The binder covers a mixed surface on a TatD family hydrolase from Rhodovulum sulfidophilum: an extended, arginine-rich segment near the N terminus, and neighboring loops and helices bearing aromatic and other nonpolar side chains. It is an 86-residue minibinder whose second strand pairs with that segment through backbone hydrogen bonds.

Target sequence: MSGRLVRSGATQVRPVLARVFRGYRVPLIDIGLRPGLRLVWLQRFPEGRSGLIAWLRCAGLDVVTVPGLDPAQEEIEASGRYLAGVIVSAEDFAGLPLAEGLAALRRSAPEFHLIVQVGPAAPQAAALGALADGLLSEPAGPADLEIALCRLAARG

Starting binder: MSRTVRVEVSVLAWRRRTGELDELEKTVEVEEDLSPLEVAREVVRIMRREQGGDLGEGYALVFMEGRVYLFRIDEEGNVSYIRRLK

Predicted starting complex, target first:
Amino acid sequence: MSGRLVRSGATQVRPVLARVFRGYRVPLIDIGLRPGLRLVWLQRFPEGRSGLIAWLRCAGLDVVTVPGLDPAQEEIEASGRYLAGVIVSAEDFAGLPLAEGLAALRRSAPEFHLIVQVGPAAPQAAALGALADGLLSEPAGPADLEIALCRLAARG
Amino acid sequence: MSRTVRVEVSVLAWRRRTGELDELEKTVEVEEDLSPLEVAREVVRIMRREQGGDLGEGYALVFMEGRVYLFRIDEEGNVSYIRRLK
Repeated sequence: MSGRLVRSGATQVRPVLARVFRGYRVPLIDIGLRPGLRLVWLQRFPEGRSGLIAWLRCAGLDVVTVPGLDPAQEEIEASGRYLAGVIVSAEDFAGLPLAEGLAALRRSAPEFHLIVQVGPAAPQAAALGALADGLLSEPAGPADLEIALCRLAARG
Repeated sequence: MSRTVRVEVSVLAWRRRTGELDELEKTVEVEEDLSPLEVAREVVRIMRREQGGDLGEGYALVFMEGRVYLFRIDEEGNVSYIRRLK
């Protein structure tokens, strides 16, 4: 079998910056989220998560990153029925009262589903876990992300 | 006489070390009777070796004889057929 390739050219490698794979969307197995739905991702260091963001965009999701609670509220309000959920990367807000801020956000903004991404240090993990509808590890791979997002698809 | 066809393979793959998403692309010549699945398996095996084990899960597209076939690549590099796109 392996000896049946007659010739093998050089492998070209490039980062994925587009929302599609060679013009095609990839299926996100088990998510069930419709293309065009928005994910608001609260994080201060998005460059460390570019692969996960690209993965979601290849599936057709509209990923919007915001660096704080105030712009998160603005995006939640602007998204309306297109909002699939909110992801928060807790490691980016270490040393800040994130759990209190998220609780206040849930009281003042339209209702939304919340996934909290927690790292090994797990700042405020118990308080954040009480607020979250789902958890995502940090670091996370595509499979971890897809499992966490399945909880959002159940809302609808 | 052995007949060959030119096949383009593109792979969307997760990078284990960086958490980035890369697209890898390779053109191969294969014997005409090799199936798109067999092509995908062989090219994925070669790419994973070339990349020193850094490629995780992903997807592959095989462009063969005017058709486009989509495959899933799991964490171990196993390739399974999803569907024909064109």

All structures and binding effects described here are computed predictions, not laboratory measurements. Each mutant is built on the template, the best design so far, and replacements are always in the binder.

The first mutant, R72E, reverses the charge of a strand 4 arginine resting against target I29. With R72E, the binder likely ranks below the template. The glutamate only grazes I29, suggesting that arginine's reach or charge suits this site better.

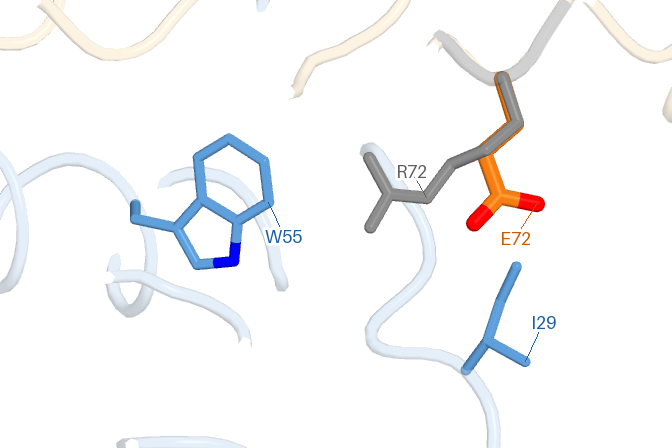
R72E beside target I29 and W55, with the old side chain gray, the new one orange and target residues blue. Throughout, dashed lines are the polar contacts of just the one model drawn; the text follows the consensus of the predictions, so the two can differ.

In E8I/L24E/L34E, the original glutamate pairs with target R22, while the leucines contact target T11 and V13, and R4, respectively. This variant is predicted to bind worse. Of these contacts only V13 holds, and binder E23 and D33 also lose salt bridges to target R14 and R4. The scattered losses may add up, but no single replacement can be blamed.

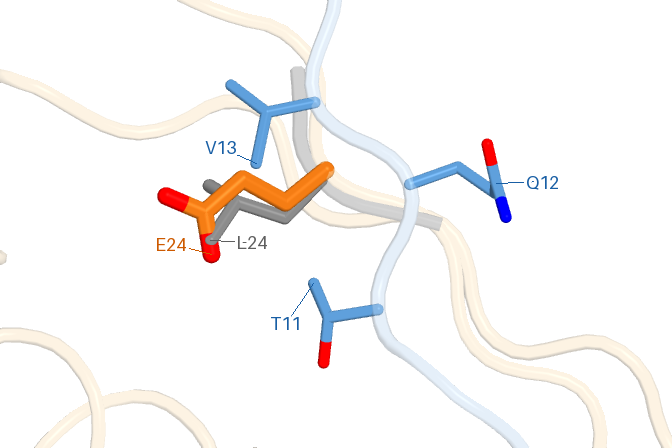
L24E with target T11, Q12 and V13.

G19R/D22L/E57M alters a glycine near target G51 and L52, an aspartate against target V13, and a glutamate that touches target P142 and hydrogen bonds to the A143 backbone. Of template and variant, the better predicted binder is the variant, by far. Binder R19 reaches target P139, L22 makes only glancing contacts, and M57 lies against target W55, P142, A143 and E146. Methionine plausibly suits this largely nonpolar patch better than a carboxylate, although the credit cannot be divided here. All three replacements enter the template.

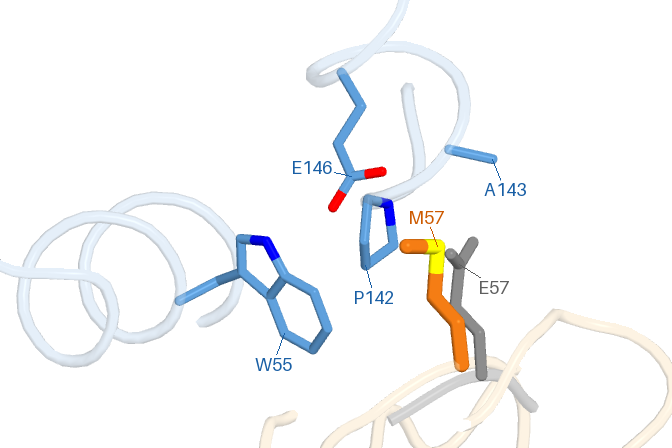
E57M among target W55, P142, A143 and E146.

L24F enlarges the strand 2 leucine lying against target T11 and V13. With L24F, the binder likely ranks alongside the template, which is retained. Phenylalanine meets the same partners, so its extra bulk apparently adds little.

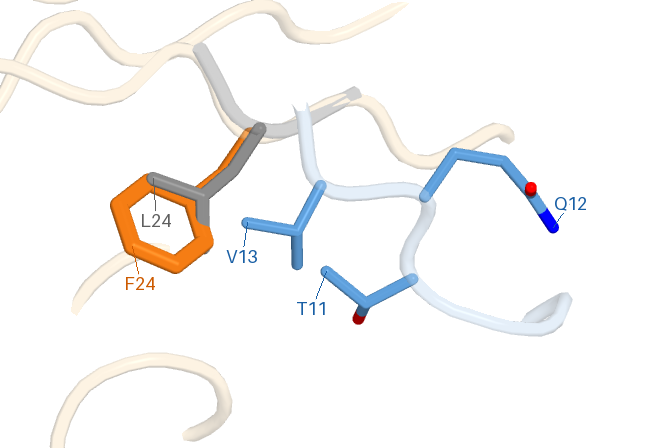
L24F beside target T11, Q12 and V13.

L24V shortens that same leucine over target T11 and V13. The variant is expected to bind about as well as the template. Valine keeps V13 but gives up T11, which suggests that this contact with T11 is dispensable.

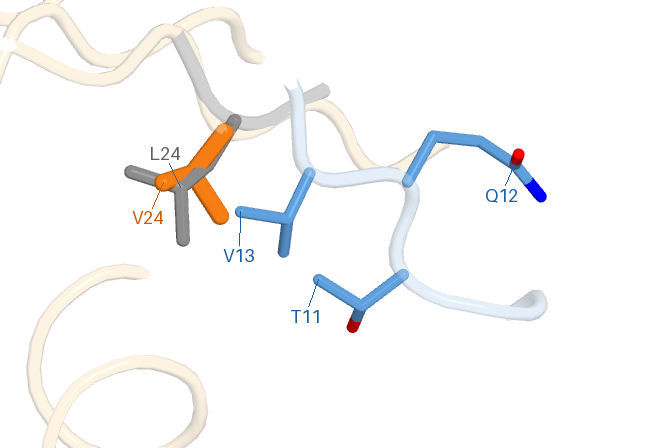
L24V beside target T11, Q12 and V13.

L34W replaces a loop leucine that leans on target R4. Between template and variant, neither is the better predicted binder. Tryptophan touches target L5 as well as R4, but the broader contact brings no evident benefit, and leucine stays.

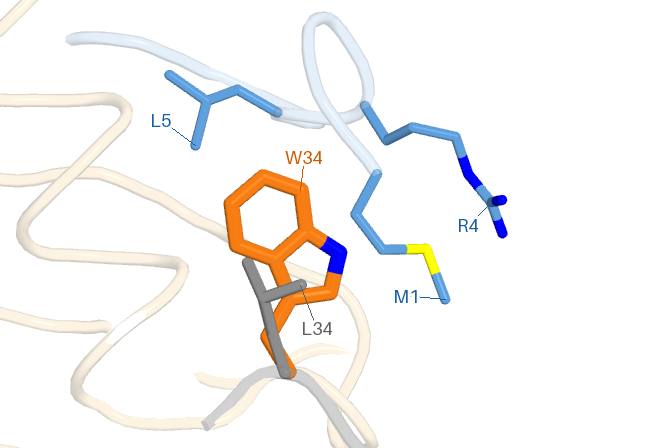
L34W near target M1, R4 and L5.

In L22M/R72N/K86L, the leucine brushes target V13 through V16, the arginine forms a salt bridge with target E146 in the current template, and the lysine skims target Y24. With these replacements, the binder likely falls below the template. N72 has no stable partner, the other two positions remain marginal, and binder L21 loses its backbone hydrogen bond to target V16. Either the missing bridge or the frayed strand pairing could contribute.

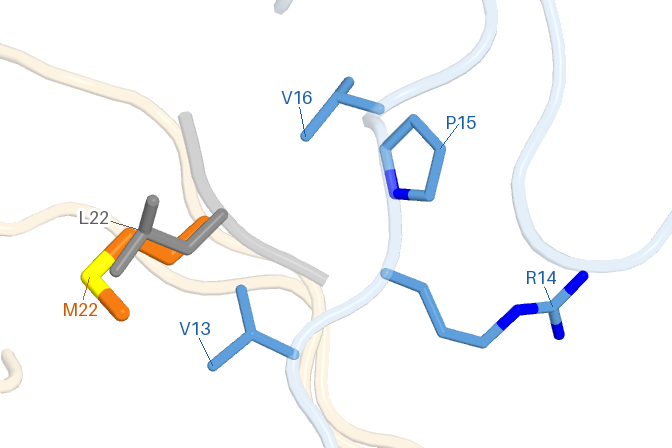
L22M along target V13, R14, P15 and V16.

L85V trims a strand 5 leucine in contact with target Y24. The variant is modelled to bind about equally well. Valine still reaches Y24, and binder L61 now joins it, so a smaller nonpolar side chain seems sufficient.

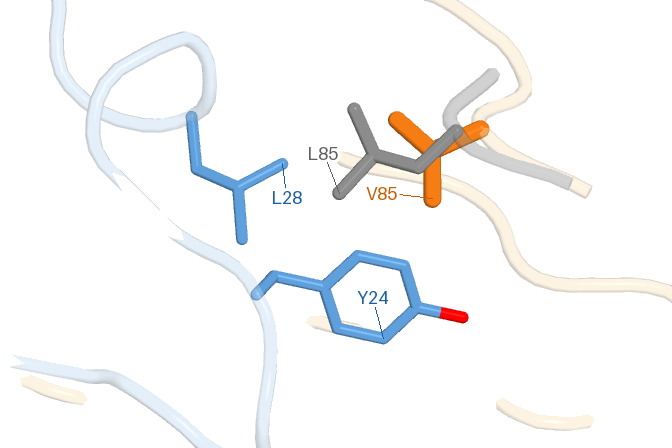
L85V with target Y24 and L28.

E75V removes the charge from a loop residue touching target A143. Neither it nor the template emerges as the stronger predicted binder. Valine scarcely reaches A143, implying that this contact contributes little.

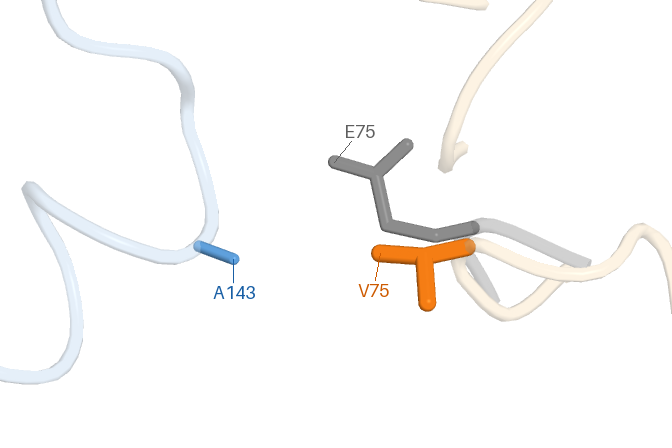
E75V next to target A143.

E29V/E31Q/M57I changes a glutamate whose backbone pairs with target V6 and R7, another that bridges to target R4, and the methionine on the target's W55 patch. With all three, the binder likely ranks level with the template. V29 preserves the pairing, as befits a good strand former, and adds side-chain contact with V6. Q31 loses the bridge, while I57 keeps only target W55 and P142. These changes may each be small, or they may cancel.

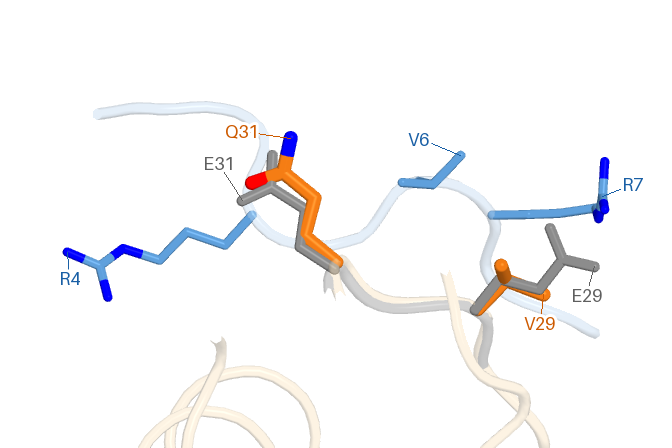
E29V and E31Q opposite target R4, V6 and R7.

In E8D/S10M/E38W, the original E8 forms a salt bridge with target R22, S10 touches target F21 and hydrogen bonds to R22, and E38 contacts target M1. The variant is predicted to bind much like the template. The shorter D8 loses the bridge, M10 lies against F21 and R22, and W38 covers target G3 through L5. New packing may offset lost polar contacts, which include the bridge from binder R72 to target E146.

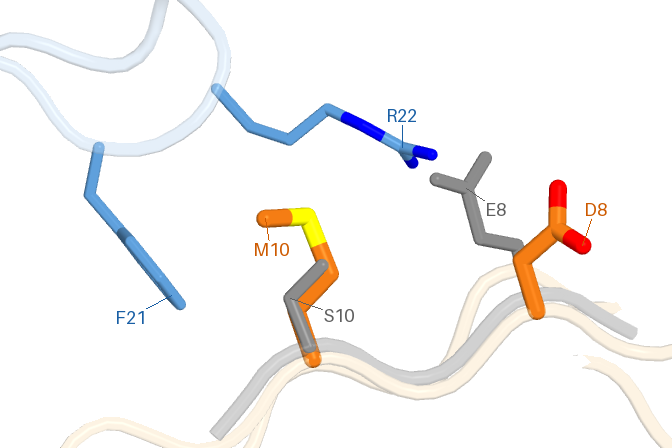
S10M and E8D with target F21 and R22.

R19I puts a branched, nonpolar residue in place of the arginine contacting target P139. Of the two designs, the template is by far the better predicted binder. Isoleucine still touches P139, so that contact does not explain the result. Elsewhere, binder L21 loses its backbone bond to target V16, and binder W14 and M57 lose target G141 and A143, respectively. Arginine may help seat this whole region.

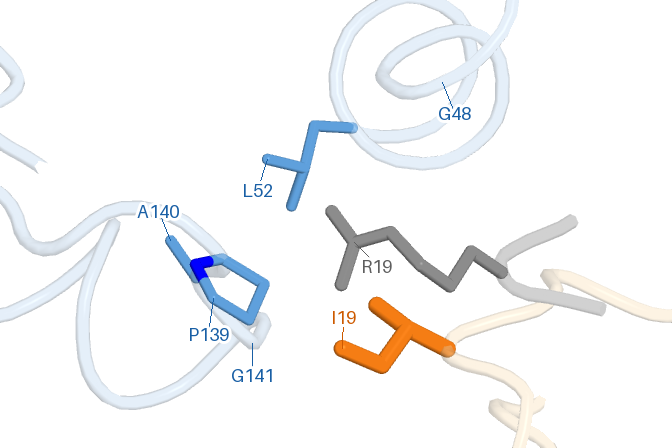
R19I amid target G48, L52 and P139 through G141.

R19G/L34E/L55I replaces the arginine on target P139, the leucine on target R4, and a loop leucine with no lasting target contact. With this set, the binder likely ranks beneath the template. G19 loses P139, E34 hydrogen bonds to the backbone of target G3, and I55 stays unengaged. A cost from removing arginine would agree with R19I, but L34E also appeared in an earlier unfavorable mutant.

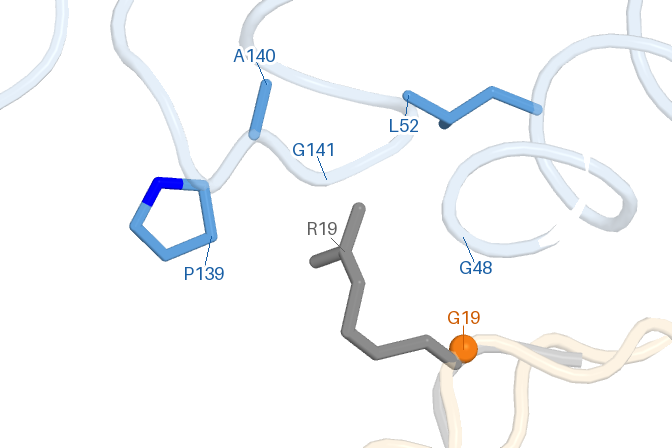
R19G amid target G48, L52 and P139 through G141.

Y59T shrinks a strand 3 tyrosine that rests on target V26 and W55. The variant is predicted to bind better and becomes the template. Threonine both contacts target L28 and hydrogen bonds to its backbone, while binder L70 gains L28 and binder F63 gains target Y24. Removing the ring probably lets this target loop settle against the binder's sheet.

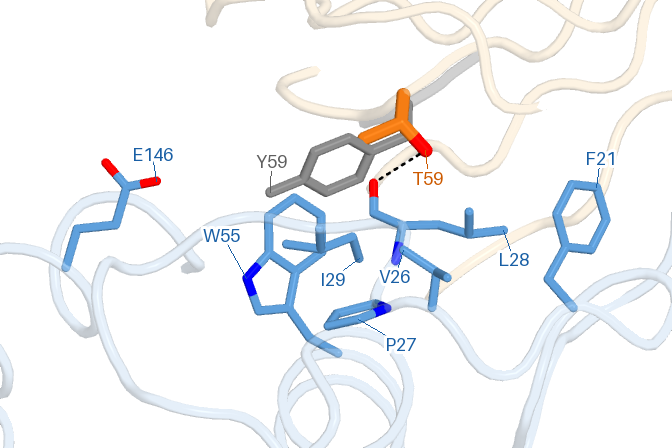
Y59T with target F21, V26 through I29, W55 and E146.

E8R/E23T/M57E replaces the glutamate bridging to target R22, a glutamate holding target R14 through both backbone and side chain, and the methionine on target W55, P142 and A143. Of template and variant, the template is predicted to bind far better. The mutant cannot be placed reliably on the target, so its contacts are unknown. Plausibly, it suffers from poorer charge matching with the target arginines and from a carboxylate returning to the nonpolar patch.

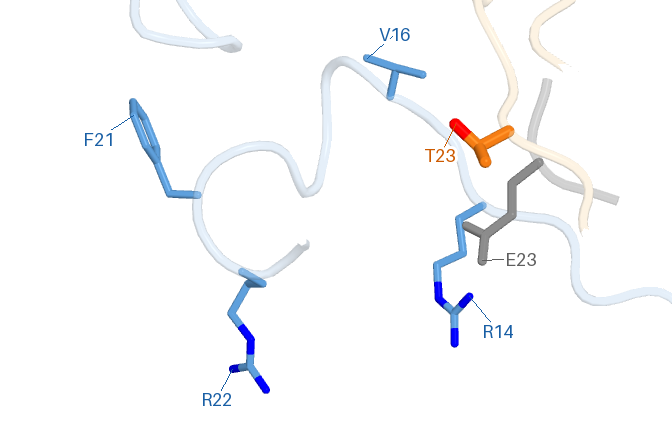
E23T with target R14, V16, F21 and R22.

The best design overall is therefore G19R/D22L/E57M/Y59T, which has a confidently modelled interface and is predicted to bind far better than the starting binder.

Final sequence: MSRTVRVEVSVLAWRRRTRELLELEKTVEVEEDLSPLEVAREVVRIMRREQGGDLGMGTALVFMEGRVYLFRIDEEGNVSYIRRLK

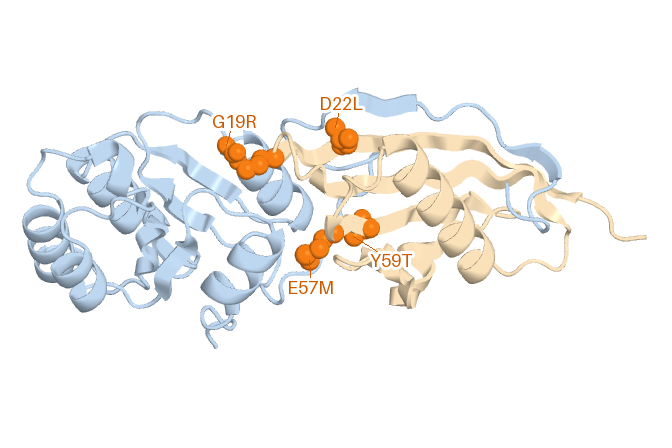
The final complex, with the target pale blue, the binder pale orange and the side chains of G19R/D22L/E57M/Y59T as orange spheres.

Against this target, the predictions favor a binder whose second strand stays paired from L21 to E29, with acidic residues at binder positions 8, 23 and 25 facing target R14 and R22. Binder L12, W14, L61 and F63, never varied here, supply nonpolar packing. The favored additions are arginine at 19, a nonpolar residue such as methionine at 57, and a small hydrogen-bonding threonine at 59, although position 57 was never tested alone. The accompanying L22 has no demonstrated role of its own.

Binder positions 24, 34 and 85 tolerate other nonpolar side chains without predicted gain. The predictions disfavor isoleucine at 19 and glutamate at 72 and, on the weaker evidence of combined replacements, glutamate at 24 or 34 and loss of the acids at 8 and 23.